Nanobody substitutions against a DUF2188 domain protein

The target was a DUF2188 domain-containing protein from Luteimonas.

Target sequence: MERTLIAVEPDNPGWQVRIDNYQVARNVERSVAIECATEMARDCHASIGVPTGVRVRMRCGDNVLVGACG

Starting nanobody, numbered sequentially along the chain: EVQLVESGGGLVQPGGSLRLSCAASGFTFSGSTNSWVRQAPGKGLEWIGTITASGTTVYNPSLKSLVTISRDNSKNTLYLQMNSLRAEDTATYYCAAWVFYRDSDGNLPGFYWGQGTTVTVSS

Predicted structure:
């Protein structure tokens, strides 16, 4: 079963938070983006039980899972 | 059904302030993440800011000093306070919700957008 992922990705400038094709935040510092994404993942899992996680896309192109619920 | 209805737009003079409202229904508002986005005539969408279910706010850095997003869960309403308005702030303002709770029909909703409310900043 595929985990629902909230993405933290590089932006120009700064960082963005995305869910699918929707931008939740943009042009923020990475720590701010990660905090926002982590809160959203926790909220989603707590409310409906759907597996969720936070994926950080590094500027080199690699993805790092930094948080998961479920 | 999920609905988001913006209100409070209108004509305002430069330097003025305005508070927009977004009335939400059809989902558990207190568990949603909400955003404000605007579109000036002939331009693309511009993200203004986001408030999480727990109340953390994140703003577009270019607008951070001019806007404040808040929510009132008892009224199922999202707010956007705008200050020091300028002609370039003329736009249609939309609220949006990423809904993490199942709606009244048991479906798992996603992102929803309102129809917008228009703000005109002019002398």
């Amino acid at each position: 079963m595929e985990r629902t992922l909230i993405a933290v990705e590089p932006d120009n400038p700064g960082w963005q938070v995305r869910i699918d094709n929707y931008q939740v935040a943009r042009n923020v510092e990475r720590s701010v983006a990660i905090e926002c994404a982590t809160e959203m993942a926790r909220d989603c899992h707590a409310s409906i039980g759907v597996p969720t996680g936070v994926r950080v896309r590094m500027r080199c192109g690699d993805n790092v899972l930094v948080g998961a619920c479920g | 059904e999920v609905q988001l209805v913006e209100s409070g737009g209108g004509l305002v003079q430069p330097g003025g302030s305005l508070r927009l409202s977004c009335a939400a229904s059809g989902f558990t508002f207190s568990g949603s993440t909400n955003s404000w986005v605007r579109q000036a005539p002939g331009k693309g969408l511009e993200w203004i800011g986001t408030i999480t279910a727990s109340g953390t706010t994140v703003y577009n850095p270019s607008l951070k000093s001019l806007v404040t997003i808040s929510r009132d869960n008892s009224k199922n309403t999202l707010y956007l306070q705008m200050n020091s308005l300028r002609a370039e702030d003329t736009a249609t303002y939309y609220c949006a919700a990423w809904v993490f709770y199942r709606d009244s029909d048991g479906n798992l909703p996603g992102f929803y957008w309102g129809q917008g409310t228009t703000v005109t900043v002019s002398s």

All structures and effects on binding described here were computed, and experiments would be needed to confirm them.

Round 1 tried W98L in CDR3, which scored above the starting design and became the incumbent. Tryptophan and leucine both rested against Ile19 on a target strand. The listed contact did not explain the gain, though the smaller aliphatic side chain may have fitted this hydrophobic spot more easily.

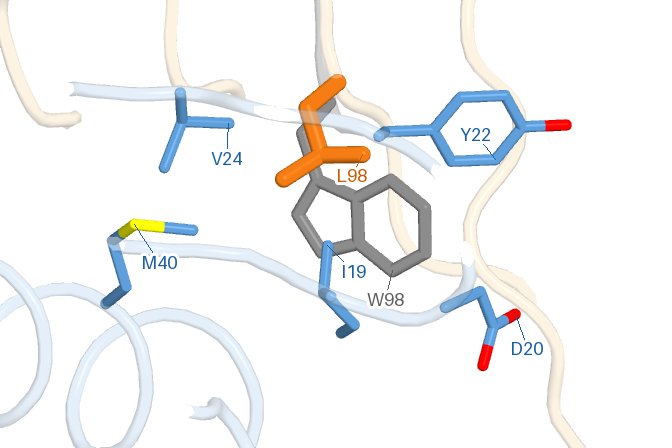
W98L near target Ile19 and Tyr22, with the old side chain gray, the new one orange and target residues blue. The close-ups each come from a single predicted structure, whose polar contacts are dashed; the text follows the consensus of the predictions, so the two can differ.

In round 2, T50I+T52H+S54N in CDR2 scored far below the incumbent. Binder Thr50 had hydrogen-bonded to the backbone of target Val24, while Thr52 lay against target Glu39 and Ser54 hydrogen-bonded to it. The variant could not be placed reliably. Removing hydroxyl groups may have mattered, but no single substitution could be blamed.

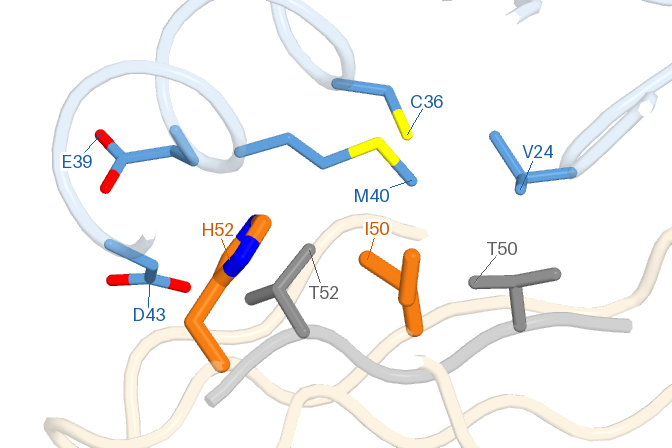
T52H and T50I near target Val24, Glu39 and Met40.

A53Y+N107T+F111M, in round 3, also scored far below the incumbent. In CDR2, Ala53 had touched target Asp43 and formed a backbone hydrogen bond with it. In CDR3, Phe111 had leaned on target Tyr22, and Asn107 had lacked a steady partner. No dependable model of the new complex emerged, leaving the cause open.

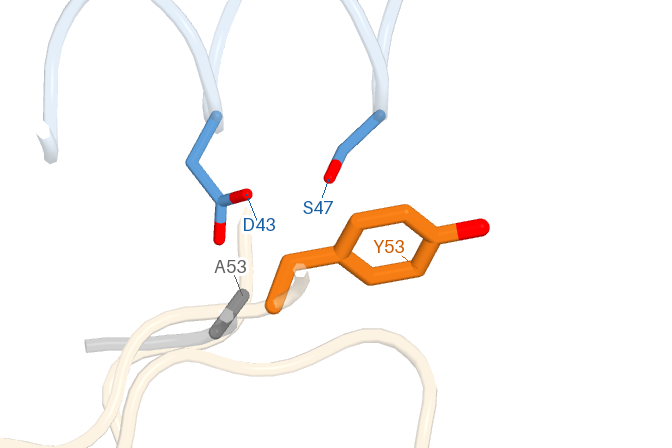
A53Y beside target Asp43 and Ser47.

Round 4 brought T52L+A53I+P109I, which scored above the incumbent and was carried forward. Where threonine had met only target Glu39, binder Leu52 spanned Cys36, Glu39 and Met40 on the target helix. Binder Ile53 stayed against target Asp43 without alanine's backbone hydrogen bond, and Ile109 in CDR3 added target Tyr22 to proline's contact with Ile19. Binder Thr56 also picked up a hydrogen bond to target Glu39. Broader nonpolar coverage of helix and strands plausibly accounted for the joint gain.

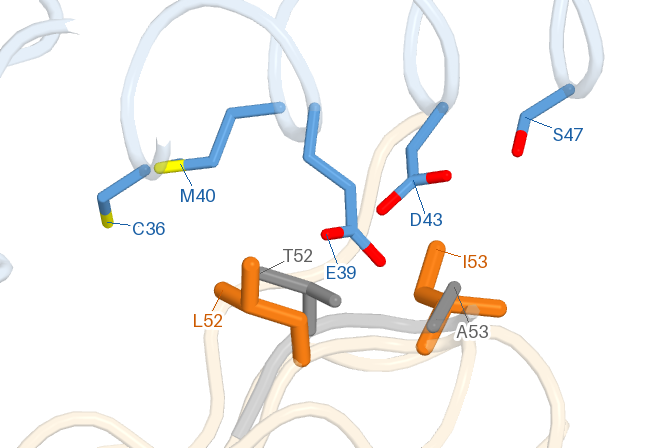
T52L and A53I alongside target Cys36, Glu39, Met40 and Asp43.

With I53A+V58I+L108S, round 5 scored far below the incumbent. The two CDR2 positions kept their target partners, Asp43 and Cys36. In CDR3, Leu108 had nestled against target Ile48 and Val50, whereas serine held no steady contact. Binder Asn107 now reached target Val50, but Ile109 left target Tyr22. In this background, the loop may have depended on leucine to cover the hydrophobic end of the helix.

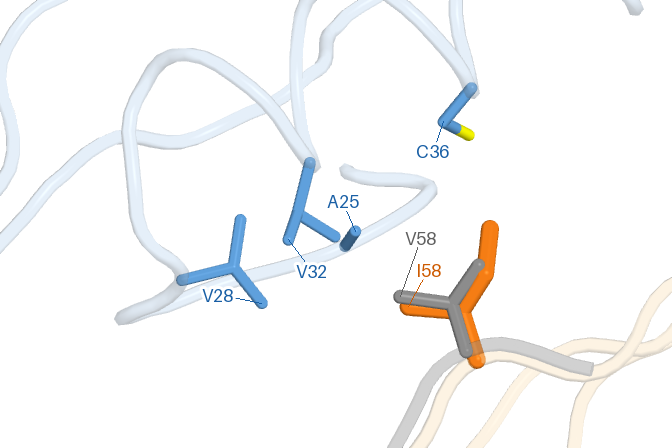
V58I near target Val28, Val32 and Cys36.

Round 6 tested F100R alone, and it scored far below the incumbent. Phe100 in CDR3 had lain across Asp43, Cys44 and Ile48 of the target helix, and the arginine variant gave no trustworthy pose. Despite the nearby aspartate, this largely nonpolar patch appeared to suit a hydrophobic ring better than a flexible, charged chain.

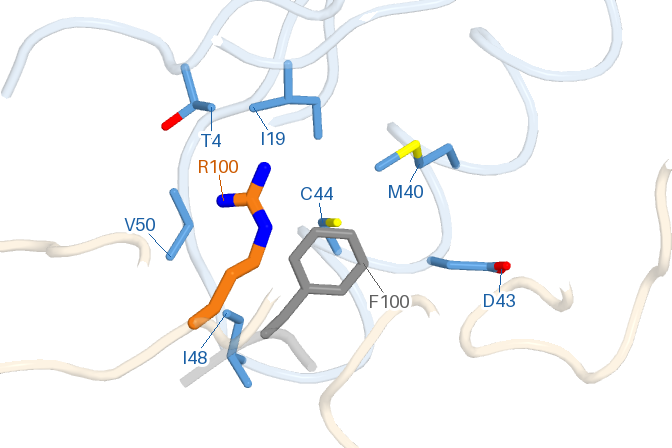
F100R near target Asp43, Cys44 and Ile48.

In round 7, T33R+L52R+F100L scored far below the incumbent. Thr33 in CDR1 had only grazed target Val24, but binder Leu52 and Phe100 had covered much of the helix face. The new arrangement was too uncertain to interpret. Crowding by the arginines and loss of the aromatic ring were both possible causes.

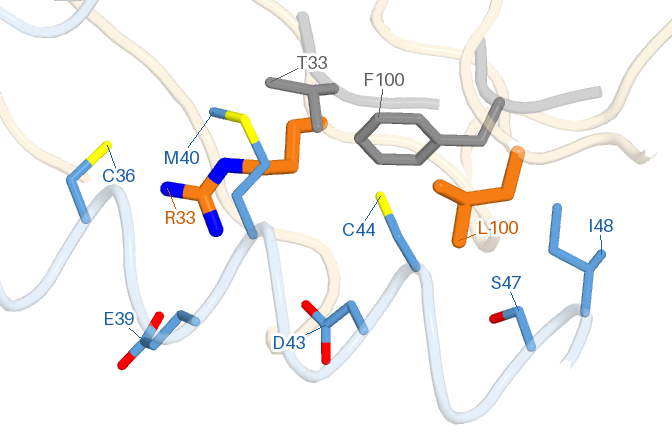
F100L and T33R near target Met40, Asp43 and Cys44.

L52H+S54T+I109R scored below the incumbent in round 8. Binder His52 gave up target Cys36 and hydrogen-bonded to Asp43, while Thr54 lost serine's bond to target Glu39. Binder Arg109 merely brushed target Tyr22, where isoleucine had covered both it and Ile19. Framework Trp47 and CDR2 Thr50 also lost their bonds to the target Val24 backbone, suggesting that new polar contacts on the helix did not repay a looser hold on the strand.

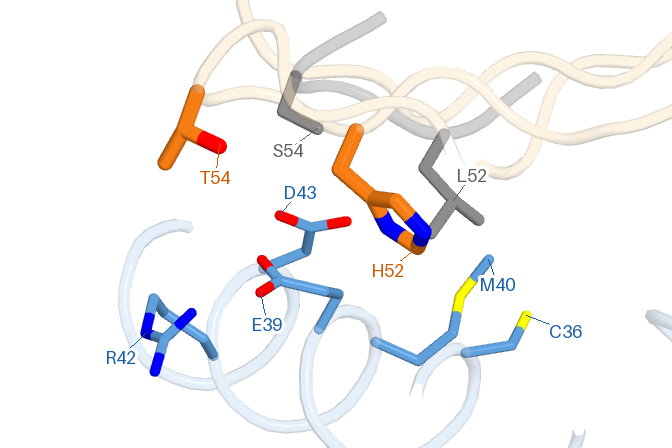
L52H and S54T beside target Glu39, Met40 and Asp43.

Round 9, I53A+V58I+L108P, scored below the incumbent. The CDR2 positions again kept their partners, while binder Pro108 only skimmed target Thr4 and Ile48 in place of leucine's fuller contact with Ile48 and Val50. This variant differed from that of round 5 only at position 108, so proline was less costly there than serine, perhaps because it retained a little nonpolar contact.

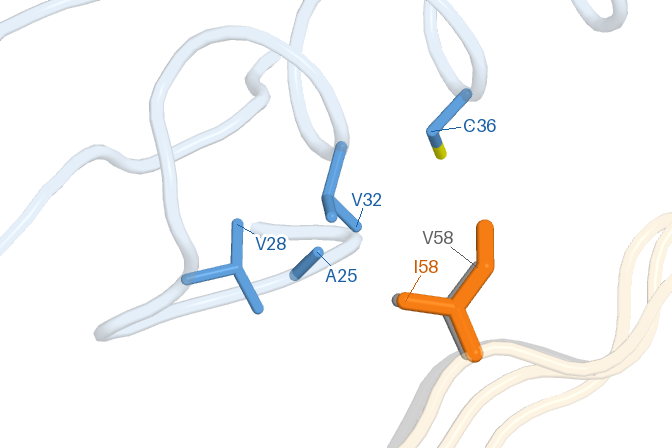
V58I with target Ala25, Val28, Val32 and Cys36.

Round 10 introduced Y101I+N107P+F111S, all in CDR3, which scored above the incumbent and replaced it. Unlike the unengaged asparagine, binder Pro107 settled against target Met1, Ile48 and Val50, while Leu108 eased away from that patch. Position 101 remained marginal, and Ser111 kept contact with target Tyr22. That tyrosine lost binder Ile109 but gained a hydrogen bond from Ser35 and a contact with Ala96. Proline may have taken over the helix end while the smaller residue at 111 let the tyrosine settle, though neither effect was isolated.

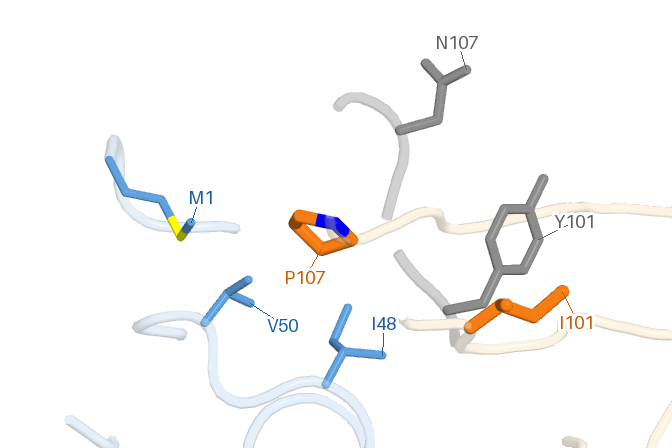
N107P and Y101I near target Met1, Ile48 and Val50, with the old binder laid onto the new pose.

In round 11, T33V+V58I+L108S scored above the incumbent and was kept. Binder Val33 reached target Met40, a good nonpolar match, where threonine had only brushed target Tyr22. Ile58 of the binder stayed on target Cys36, although Leu52 left it, and position 108 remained at the fringe of target Ile48. V58I and L108S had both been part of the large drop in round 5. Serine was probably affordable now because binder Pro107 covered leucine's former patch.

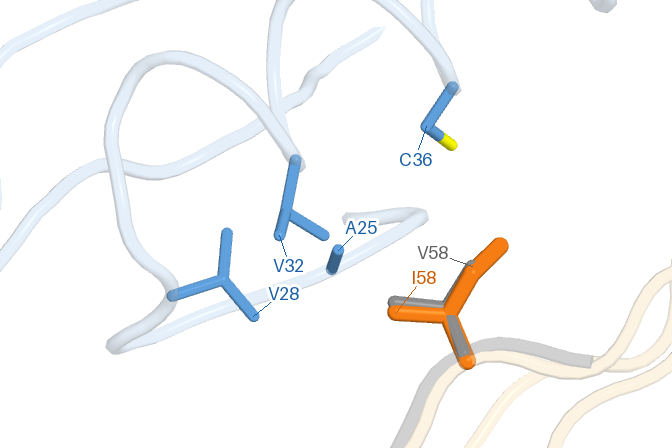
V58I beside target Val32 and Cys36.

The single CDR1 substitution S35M scored far below the incumbent in round 12. Serine had hydrogen-bonded with target Tyr22 through both backbone and side chain, whereas methionine lay against target Val24. Binder Ala96 also came off the tyrosine, and Leu98 and Val33 lost target Ile19 and Met40, respectively. The longer side chain, lacking a hydroxyl, seemed to disturb a closely fitted region.

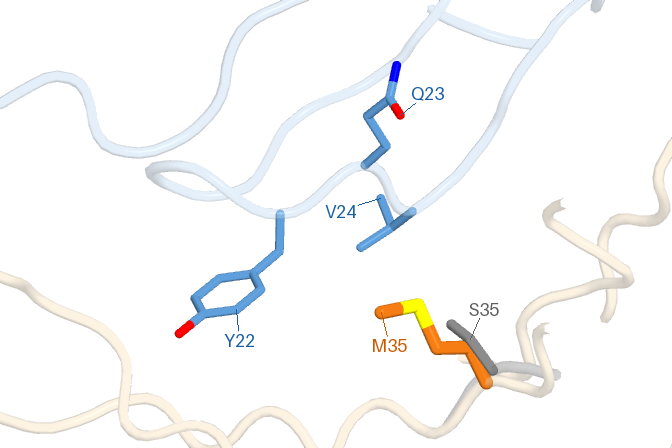
S35M next to target Tyr22, Gln23 and Val24.

Round 13 combined L52H+T56V+F100Y and scored far below the incumbent. Binder His52 again bonded to target Asp43, and Tyr100 touched more of the target than phenylalanine had, bonding to the backbone of its Met40. However, binder Val56 could not keep threonine's hydrogen bond to target Glu39, and Ser35 and Thr50 lost backbone bonds with target Tyr22 and Val24. As in round 8, gains on the helix apparently came at the strand's expense.

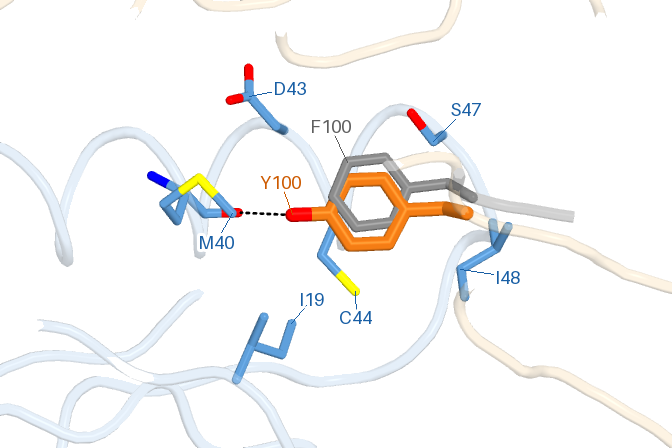
F100Y among target Ile19, Met40, Cys44 and Ile48.

For N34D+L98W+S108L, in round 14, the design scored far below the incumbent. Position 34 in CDR1 stayed at the edge of target Tyr22, and the restored Leu108 found no steady partner. Binder Trp98 added target Thr4 to Ile19 and Tyr22, but Phe100 lost target Ser47 and Pro107 lost target Ile48. Excess bulk at 98 would agree with round 1, although the new negative charge could also have contributed.

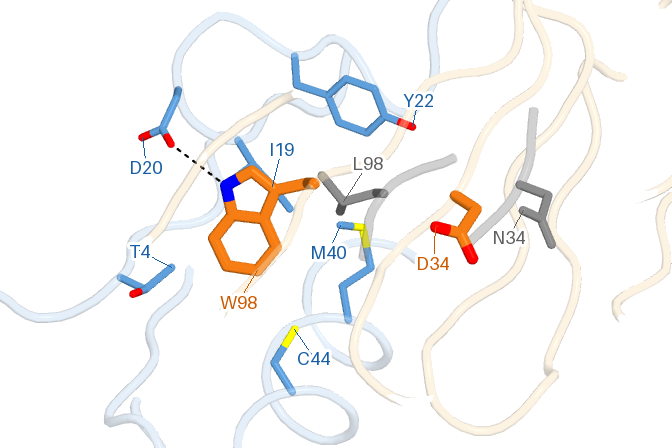
L98W and N34D near target Thr4, Ile19 and Tyr22.

Round 15 restored starting residues with I53A+I58V+S111F and scored below the incumbent. The smaller CDR2 side chains still met target Asp43 and Cys36. Binder Phe111 spread over target Ile19, Asp20 and Tyr22, where serine had touched only the tyrosine, yet binder Val33 lost target Met40. These contacts did not clearly explain the decline.

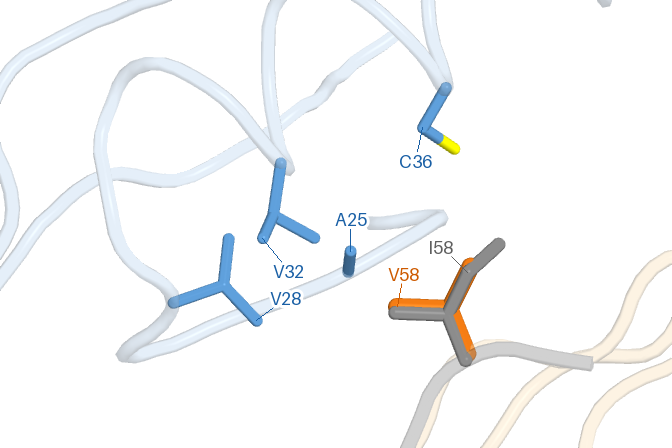
I58V near target Val28, Val32 and Cys36.

A96V, at the base of CDR3, scored far below the incumbent in round 16. Valine touched target Tyr22 as alanine had, but binder Ser35 lost its backbone bond with that residue. Binder Leu98 and Val33 lost target Ile19 and Met40, as with S35M. Even two extra methyl groups appeared enough to push the neighboring surfaces apart.

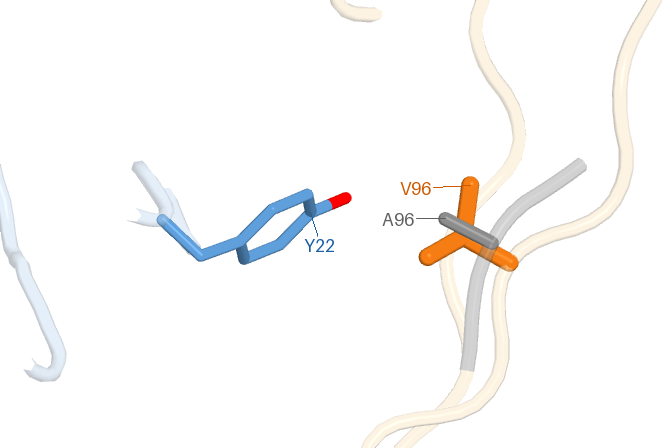
A96V beside target Tyr22.

In round 17, T50H+I53N+L98F scored far below the incumbent. Binder His50 preserved threonine's contacts with target Val24, Asn53 exchanged packing against target Asp43 for a backbone hydrogen bond, and Phe98 kept target Tyr22 but lost Ile19. Binder Ser35 and Trp47 lost their hydrogen bonds to the target strand. The larger rings may have displaced it, though their effects could not be separated.

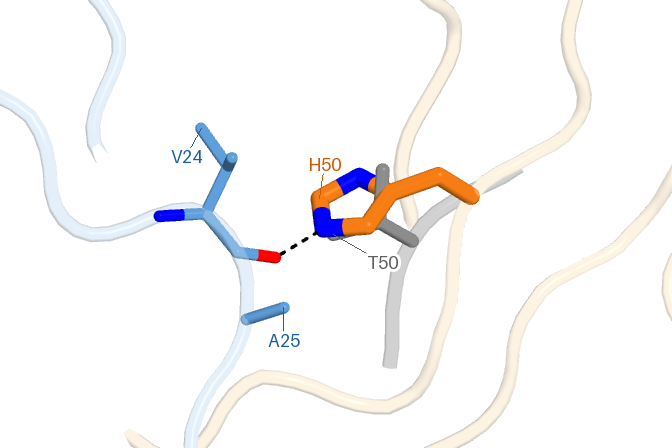
T50H next to target Val24 and Ala25.

The best design overall came from round 11 and scored far above the start, with a confidently predicted interface. It carried T33V+T52L+A53I+V58I+W98L+Y101I+N107P+L108S+P109I+F111S.

Final nanobody: EVQLVESGGGLVQPGGSLRLSCAASGFTFSGSVNSWVRQAPGKGLEWIGTILISGTTIYNPSLKSLVTISRDNSKNTLYLQMNSLRAEDTATYYCAALVFIRDSDGPSIGSYWGQGTTVTVSS

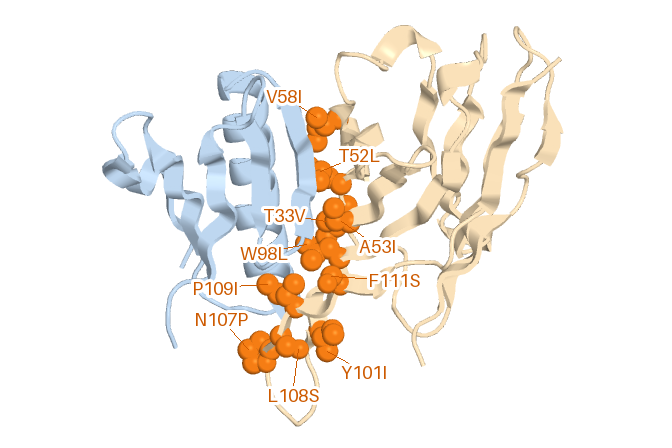
The whole final complex, with the target pale blue, the binder pale orange and side chains that differ from the start as orange spheres.

Along the target strands, the predictions favored a close fit secured by hydrogen bonds, from binder Ser35 to target Tyr22 and from binder Trp47 and Thr50 to the target Val24 backbone. Around that tyrosine they favored small side chains, clearly at binder positions 35 and 96 and possibly at 111. Target Ile19 was covered by aliphatic residues at 98 and 109, with leucine preferred to tryptophan at 98.

Along the target helix, the favored design placed aliphatic side chains at binder positions 33, 52, 53 and 58 over the stretch from Cys36 to Asp43, and hydroxyls at 54 and 56 toward Glu39. It kept binder Phe100 on target Cys44 and covered target Ile48 and Val50 with a nonpolar CDR3 residue, Pro107. The predictions argued against arginine at 100, added bulk near target Tyr22, and combinations that gained contacts on the helix while sacrificing the hydrogen bonds to the strand.